Biochemist: Which surface of the target, a bacterial DUF3168 domain-containing protein, does this nanobody cover?

The target sequence is MATRQQIRASIRTLIAGFFTSAFDYRPGQLFDDELPCASTYFESGESQRDFDDDAETTAQLAIEILARTSGTPDTELDALARQVEQAIRADNTLGGLVDQVVRTGFQYDRDPESLDASLTLYFKVQYTDED

The starting nanobody is DVQLVESGGGVVQPGGSLRLSCVASGYTFSINAMGWYRQAPGKEREKVAHITRSGTPYYADSAKGRFTISRDESKNTVYLQMNSLRPEDTAAYYCRANDFLTFRKYWGQGTLVTVSS

A model of the two together, with the target as the first chain:
Amino acid sequence: MATRQQIRASIRTLIAGFFTSAFDYRPGQLFDDELPCASTYFESGESQRDFDDDAETTAQLAIEILARTSGTPDTELDALARQVEQAIRADNTLGGLVDQVVRTGFQYDRDPESLDASLTLYFKVQYTDED
Amino acid sequence: DVQLVESGGGVVQPGGSLRLSCVASGYTFSINAMGWYRQAPGKEREKVAHITRSGTPYYADSAKGRFTISRDESKNTVYLQMNSLRPEDTAAYYCRANDFLTFRKYWGQGTLVTVSS
């Protein structure tokens, strides 16, 4: 069984070593000395109860990679994303905390008013929900 | 808690070299990035360099080509090798560490670097 807080913390433990900073969802302005960073947050989830009253949840989770680029934004973001994806693939149950974590998509976002760019990785997380 | 202790500061002539060390102690499991900031009198504190736990270094423009950051995980220590020092490098140098579980930023007490003839 797992909570959303436990799942986010477990993912941060797995990936934080690749980044300057690792956060949950963080609204507002990021500073140069926090980059590159990763933010880990849930987008949505759907639950159903089984016969023993436990909720089985399928959730969409995002890992948003933000970097200040030096002229090759996609290459820089892709290198960080590869490290994240490899780490999750190597431990796709988060040490048994969840049933699985599977990458389901990605989205680039490039701000023309800034040197900052992001690549968001989307994952399906299936787990017995304690929340 | 995490404590950071810097060493290696001192007085050196222009063109000289110094190596700063920062040892982290306490609960260091959740420390990801470590690095160096500096503050000259009357100026704002600025990043010099930092290094991720996986070993990727990042440098401010003022440090590129002259300073090298490295990290020894077995000793929980980060190093800053400063070469070709100039008077404008004179500052207090502070170690910093980021915690990915508590989101706290830890600072050392600083070590003075003076570059003068």

Structural biologist: It covers the end of a helix, the following loop and strand, and a nearby acidic patch. The structures and binding effects we discuss are all computed, and none is measured. Residues are numbered sequentially along each chain, without an antibody numbering scheme.

Biochemist: The binder's Lys105, in CDR3, forms a salt bridge with target Glu34. Should I prioritize K105R when choosing which binders to make?

Structural biologist: Yes; predicted binding rises greatly, and this mutant becomes the parent sequence for further editing. Arginine keeps the bridge, and binder Phe103 gains contact with target Asp24, though a hydrogen bond and a packing contact disappear elsewhere. Arginine's broad charged group may suit the acidic patch better.

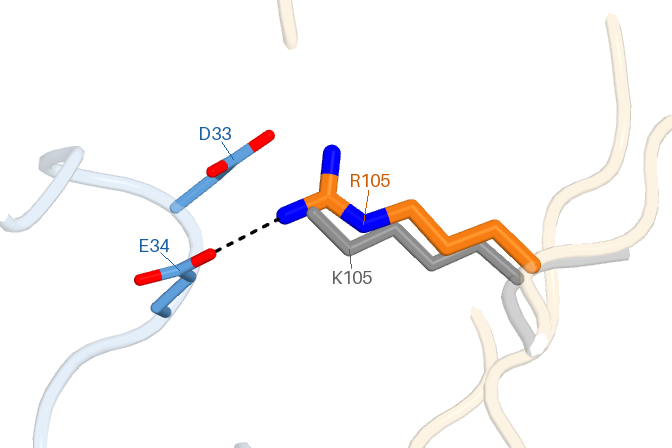
K105R is shown near target Asp33 and Glu34, with the old side chain gray, the new one orange and target residues blue. Dashes in these pictures mark polar contacts in a single prediction; the description keeps to bonds found in a majority of the models.

Biochemist: Binder Ala33, in CDR1, rests against target Thr20. Is the A33T mutant predicted to bind less well than the parent sequence?

Structural biologist: Yes, far less well. No reliable complex emerges, perhaps because a branched side chain crowds this spot.

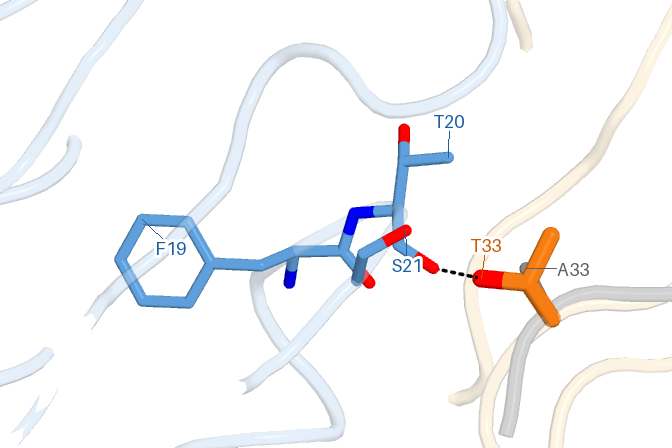
A33T is shown beside target Phe19, Thr20 and Ser21.

Biochemist: Binder Arg105 pairs with target Glu34. Is predicted binding diminished in the R105Y mutant?

Structural biologist: Yes, diminished. Tyrosine hydrogen-bonds to Glu34 but cannot form a salt bridge, suggesting that positive charge matters here.

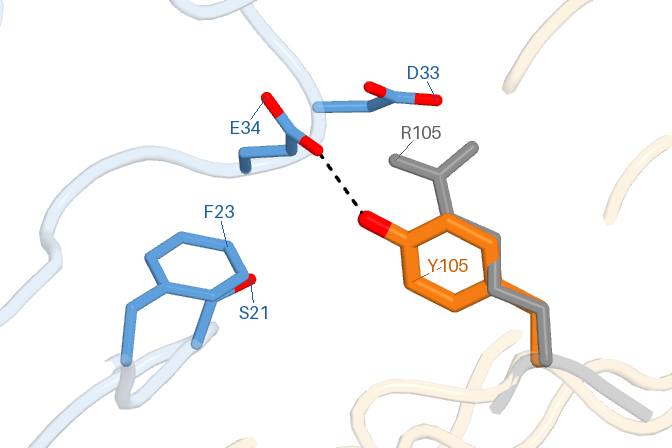
R105Y appears with target Ser21, Phe23, Asp33 and Glu34.

Biochemist: Binder Arg53, in CDR2, lies against target Gly17. Should I prioritize R53N?

Structural biologist: No; predicted binding falls sharply. The mutant has no dependable placement on the target, so contacts cannot explain why.

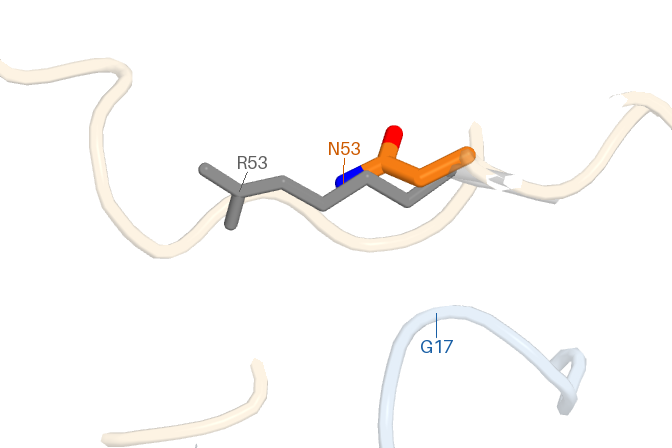
R53N is drawn beside target Gly17.

Biochemist: Binder Phe103, in CDR3, touches target Arg12, Phe23 and Asp24. Is F103L expected to bind less well than the parent sequence?

Structural biologist: Yes, much less well. Leucine keeps Phe23 and reaches target Tyr25, but loses Arg12 and Asp24. It may give up the ring's broad contact without adequate compensation.

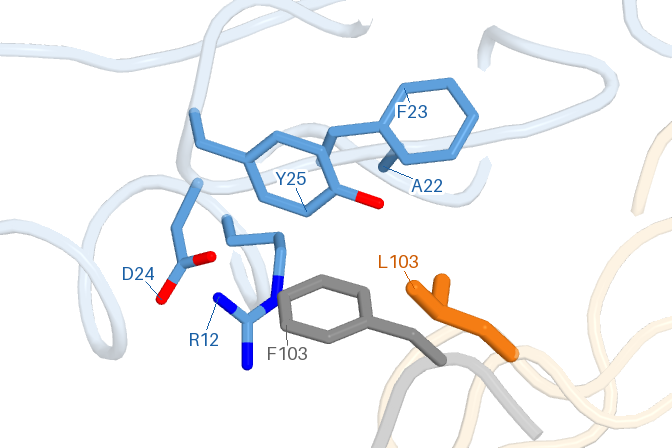
F103L is shown with target Arg12 and Ala22 through Tyr25.

Biochemist: Binder Asn32, in CDR1, touches target Ala16 and hydrogen-bonds to the backbone there and at Phe19. Does N32A diminish predicted binding?

Structural biologist: Yes, severely. Alanine still touches Ala16, but its methyl group cannot make those hydrogen bonds, which probably anchor the loop.

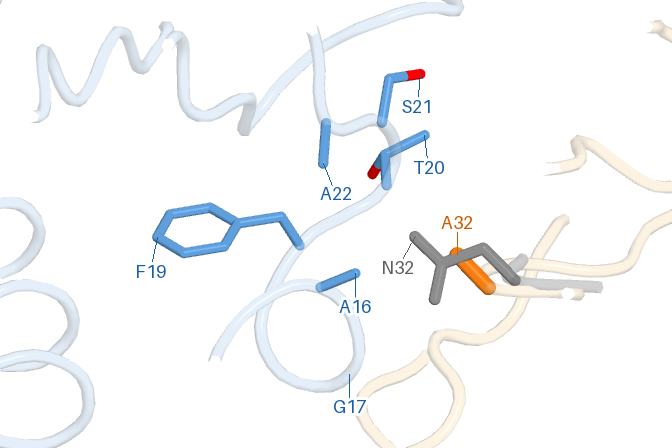
N32A appears with target residues including Ala16, Phe19 and Thr20.

Biochemist: Binder Thr52, in CDR2, hydrogen-bonds to the target's Gly17 backbone and contacts its Phe19. Does T52A deserve priority?

Structural biologist: No; computed binding drops steeply. No convincing bound arrangement appears. Alanine removes both a hydroxyl and bulk, and this mutant alone cannot separate their effects.

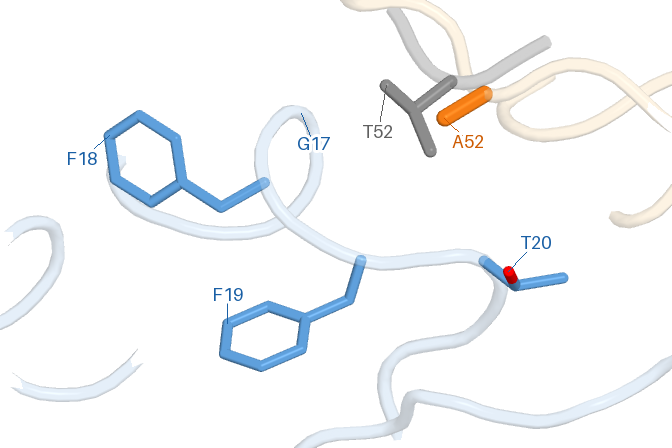
T52A is shown beside target Gly17 through Thr20.

Biochemist: Binder Ser54, in CDR2, hydrogen-bonds to the target's Gly17 backbone through both its backbone and its side chain. Is S54Q predicted to bind less well?

Structural biologist: No, about as well, so the parent sequence stays. Glutamine keeps the bond between backbones and leans on target Gly17 and Phe18. That packing may offset losing the hydroxyl's bond and a salt bridge from binder Arg96 to target Asp33.

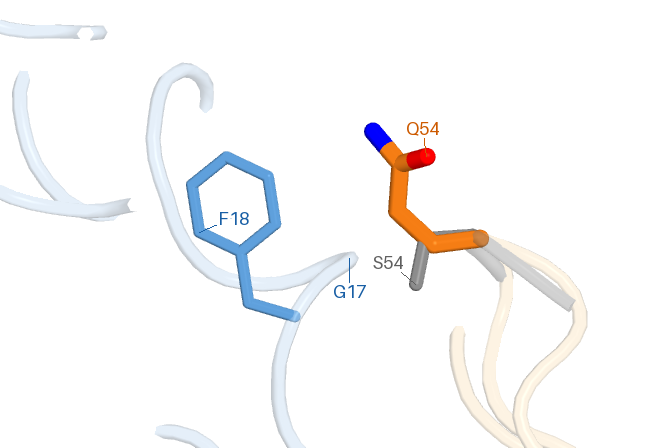
S54Q appears beside target Gly17 and Phe18.

Biochemist: Back at binder Phe103, against target Arg12, Phe23 and Asp24, is modelled binding diminished by F103I?

Structural biologist: Yes, diminished. Isoleucine retains only Phe23. Like leucine, it offers no polar group that might make up for the lost packing.

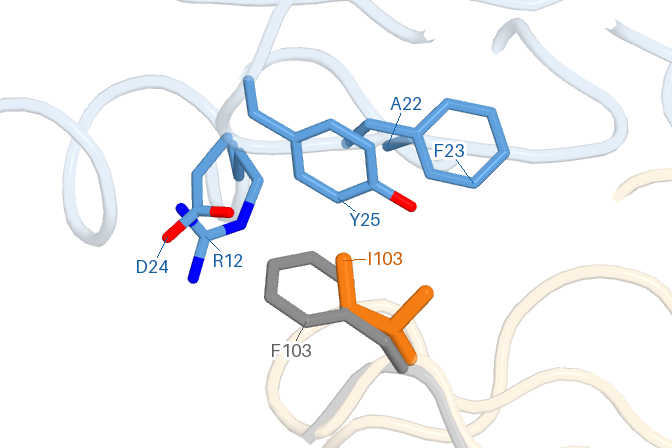
F103I is drawn with target Arg12 and Ala22 through Tyr25.

Biochemist: Binder Phe100, in CDR3, covers Arg12, Thr13 and Ala16 on the target helix, and its backbone hydrogen-bonds to Arg12. Should I prioritize F100L?

Structural biologist: No; predicted binding falls a long way. Leucine keeps the backbone bond but packs only against Ala16, and binder Phe103 loses target Asp24. The flat ring probably spans the helix better.

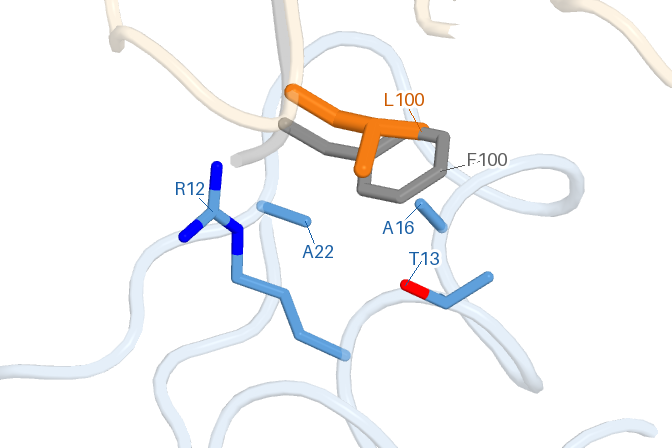
F100L is shown with target Arg12, Thr13, Ala16 and Ala22.

Biochemist: F100Q replaces that same helix-covering ring with an amide. Is this mutant expected to bind less well than the parent sequence?

Structural biologist: Yes, far less well. It cannot be placed reliably, which is consistent with a need for a broad hydrophobic face here.

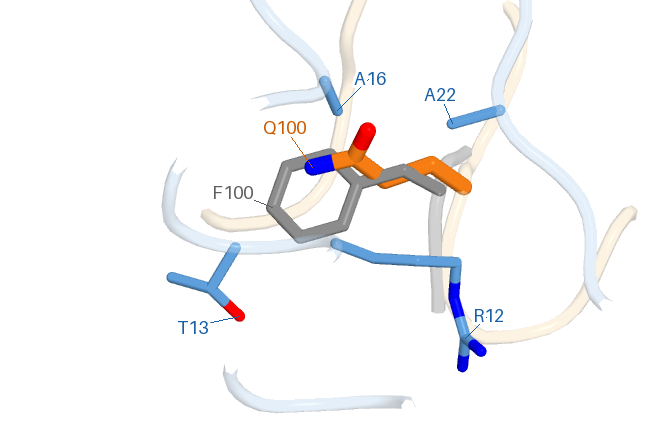
F100Q is overlaid on the parent sequence's pose, near target Arg12, Thr13, Ala16 and Ala22.

Biochemist: Binder Thr52 bonds to target Gly17 and touches target Phe19. Is binding diminished in the T52V prediction?

Structural biologist: No, predicted binding is enhanced, and this becomes the parent sequence. Valine loses the hydroxyl's bond but nestles against target Phe18 and Phe19. Binder Asn32 and Arg53 regain hydrogen bonds to the target backbone, and binder Ser54 touches Phe18 again. Taken with alanine's result, this suggests that branched bulk matters more than the hydroxyl.

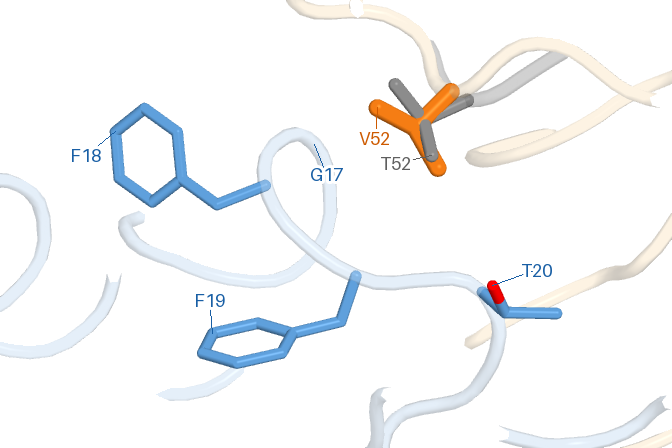
T52V appears beside target Gly17 through Thr20.

Biochemist: Binder Phe103 now touches target Arg12 and Phe23. Should I prioritize F103Q?

Structural biologist: Yes; predicted binding rises, and the edit joins the parent sequence. Glutamine loses Arg12 but keeps Phe23 and hydrogen-bonds to the target's Ala22 backbone, while binder Ala33 eases off target Thr20. The new bond, impossible for leucine or isoleucine side chains, may more than repay the loss of the ring.

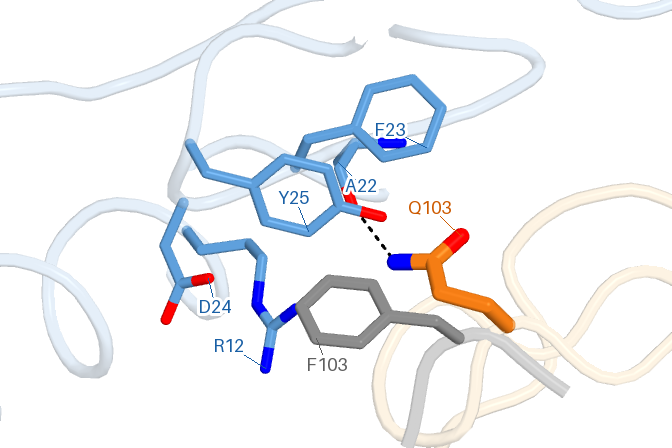
F103Q is shown with target Arg12 and Ala22 through Tyr25.

Biochemist: Binder Arg53 now rests on target Gly17 with a hydrogen bond between their backbones. Is R53Q predicted to bind less well?

Structural biologist: No, about as well, and the parent sequence keeps arginine. Glutamine preserves both contacts, so the charge seems dispensable.

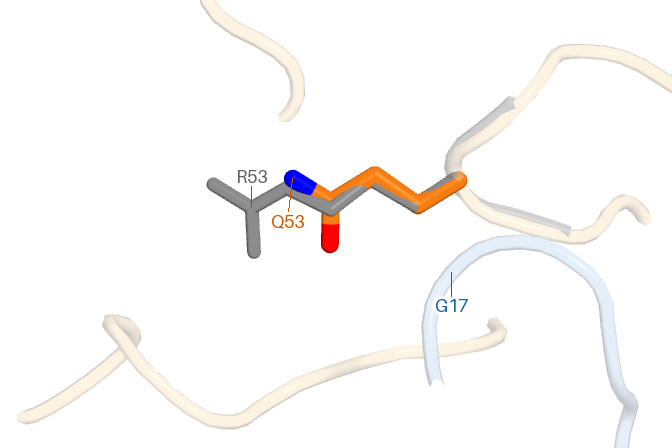
R53Q appears next to target Gly17.

Biochemist: R53H puts a ring at that same contact with target Gly17. Is computed binding diminished?

Structural biologist: No, it is essentially unchanged, and the parent sequence stays. Histidine also keeps both contacts. Why asparagine fares so poorly, albeit in an earlier parent sequence, remains unexplained.

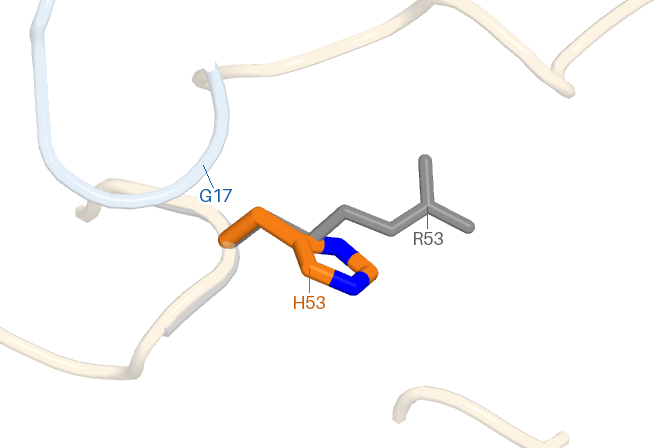
R53H is shown next to target Gly17.

Biochemist: Binder Asn32 touches target Ala16 and now bonds to the target backbone at Phe19 and Thr20. Is N32P worth prioritizing?

Structural biologist: No; predicted binding falls sharply. No trustworthy complex results. Proline lacks the side-chain amide and may also distort the loop.

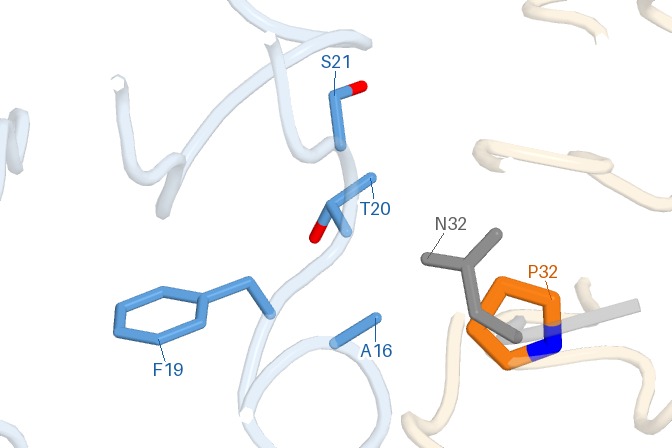
N32P is drawn with target Ala16, Phe19, Thr20 and Ser21.

Biochemist: Binder Ala33 now only grazes target Phe19 and Thr20. Is A33N expected to bind less well than the parent sequence?

Structural biologist: Yes, far less well. Asparagine hydrogen-bonds to the Thr20 backbone, but binder Asn98 loses its own bond there. Despite other gains, binder Arg96 also loses target Glu34, and binder Arg105 loses target Ser21. As with threonine, extra bulk may disturb the surrounding fit.

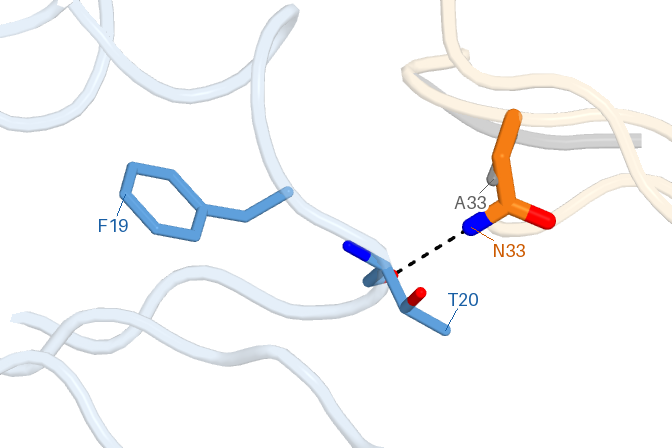
A33N appears beside target Phe19 and Thr20.

Biochemist: Which design comes out best overall?

Structural biologist: The one carrying K105R, T52V and F103Q. It is predicted to bind far better than the starting nanobody, with a confidently modelled interface.

Its sequence is DVQLVESGGGVVQPGGSLRLSCVASGYTFSINAMGWYRQAPGKEREKVAHIVRSGTPYYADSAKGRFTISRDESKNTVYLQMNSLRPEDTAAYYCRANDFLTQRRYWGQGTLVTVSS

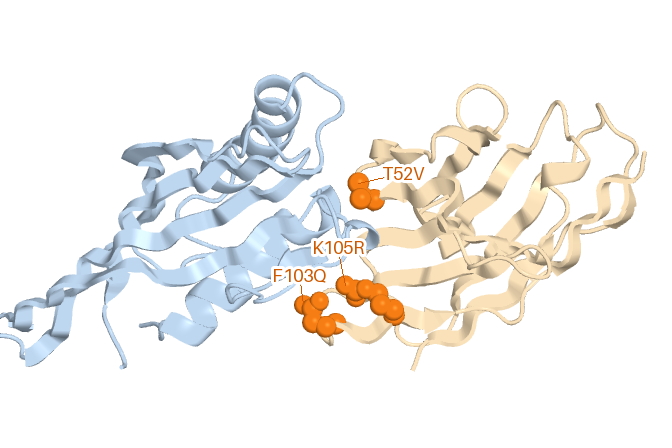
The whole final complex is shown with the target pale blue, the binder pale orange and the side chains that differ from the start as orange spheres.

Biochemist: What does this target want from a binder?

Structural biologist: The predictions favor hydrogen bonds to its exposed backbone, flanked by fitted hydrophobic contacts and positive charge. On the binder, that means asparagine at 32 and glutamine at 103 for the backbone, phenylalanine at 100 across the helix, valine at 52 against target Phe18 and Phe19, and arginine at 105 facing target Glu34. Binder Tyr37, His50, Tyr58, Arg96 and Asn98 also make contacts, though no mutant tests their importance.

Binder positions 53 and 54 hold target Gly17 partly through their backbones and tolerate some variation. The predictions argue against enlarging Ala33, removing the amide at 32, shrinking 52, losing the ring at 100 or the charge at 105, and placing asparagine at 53 or leucine or isoleucine at 103.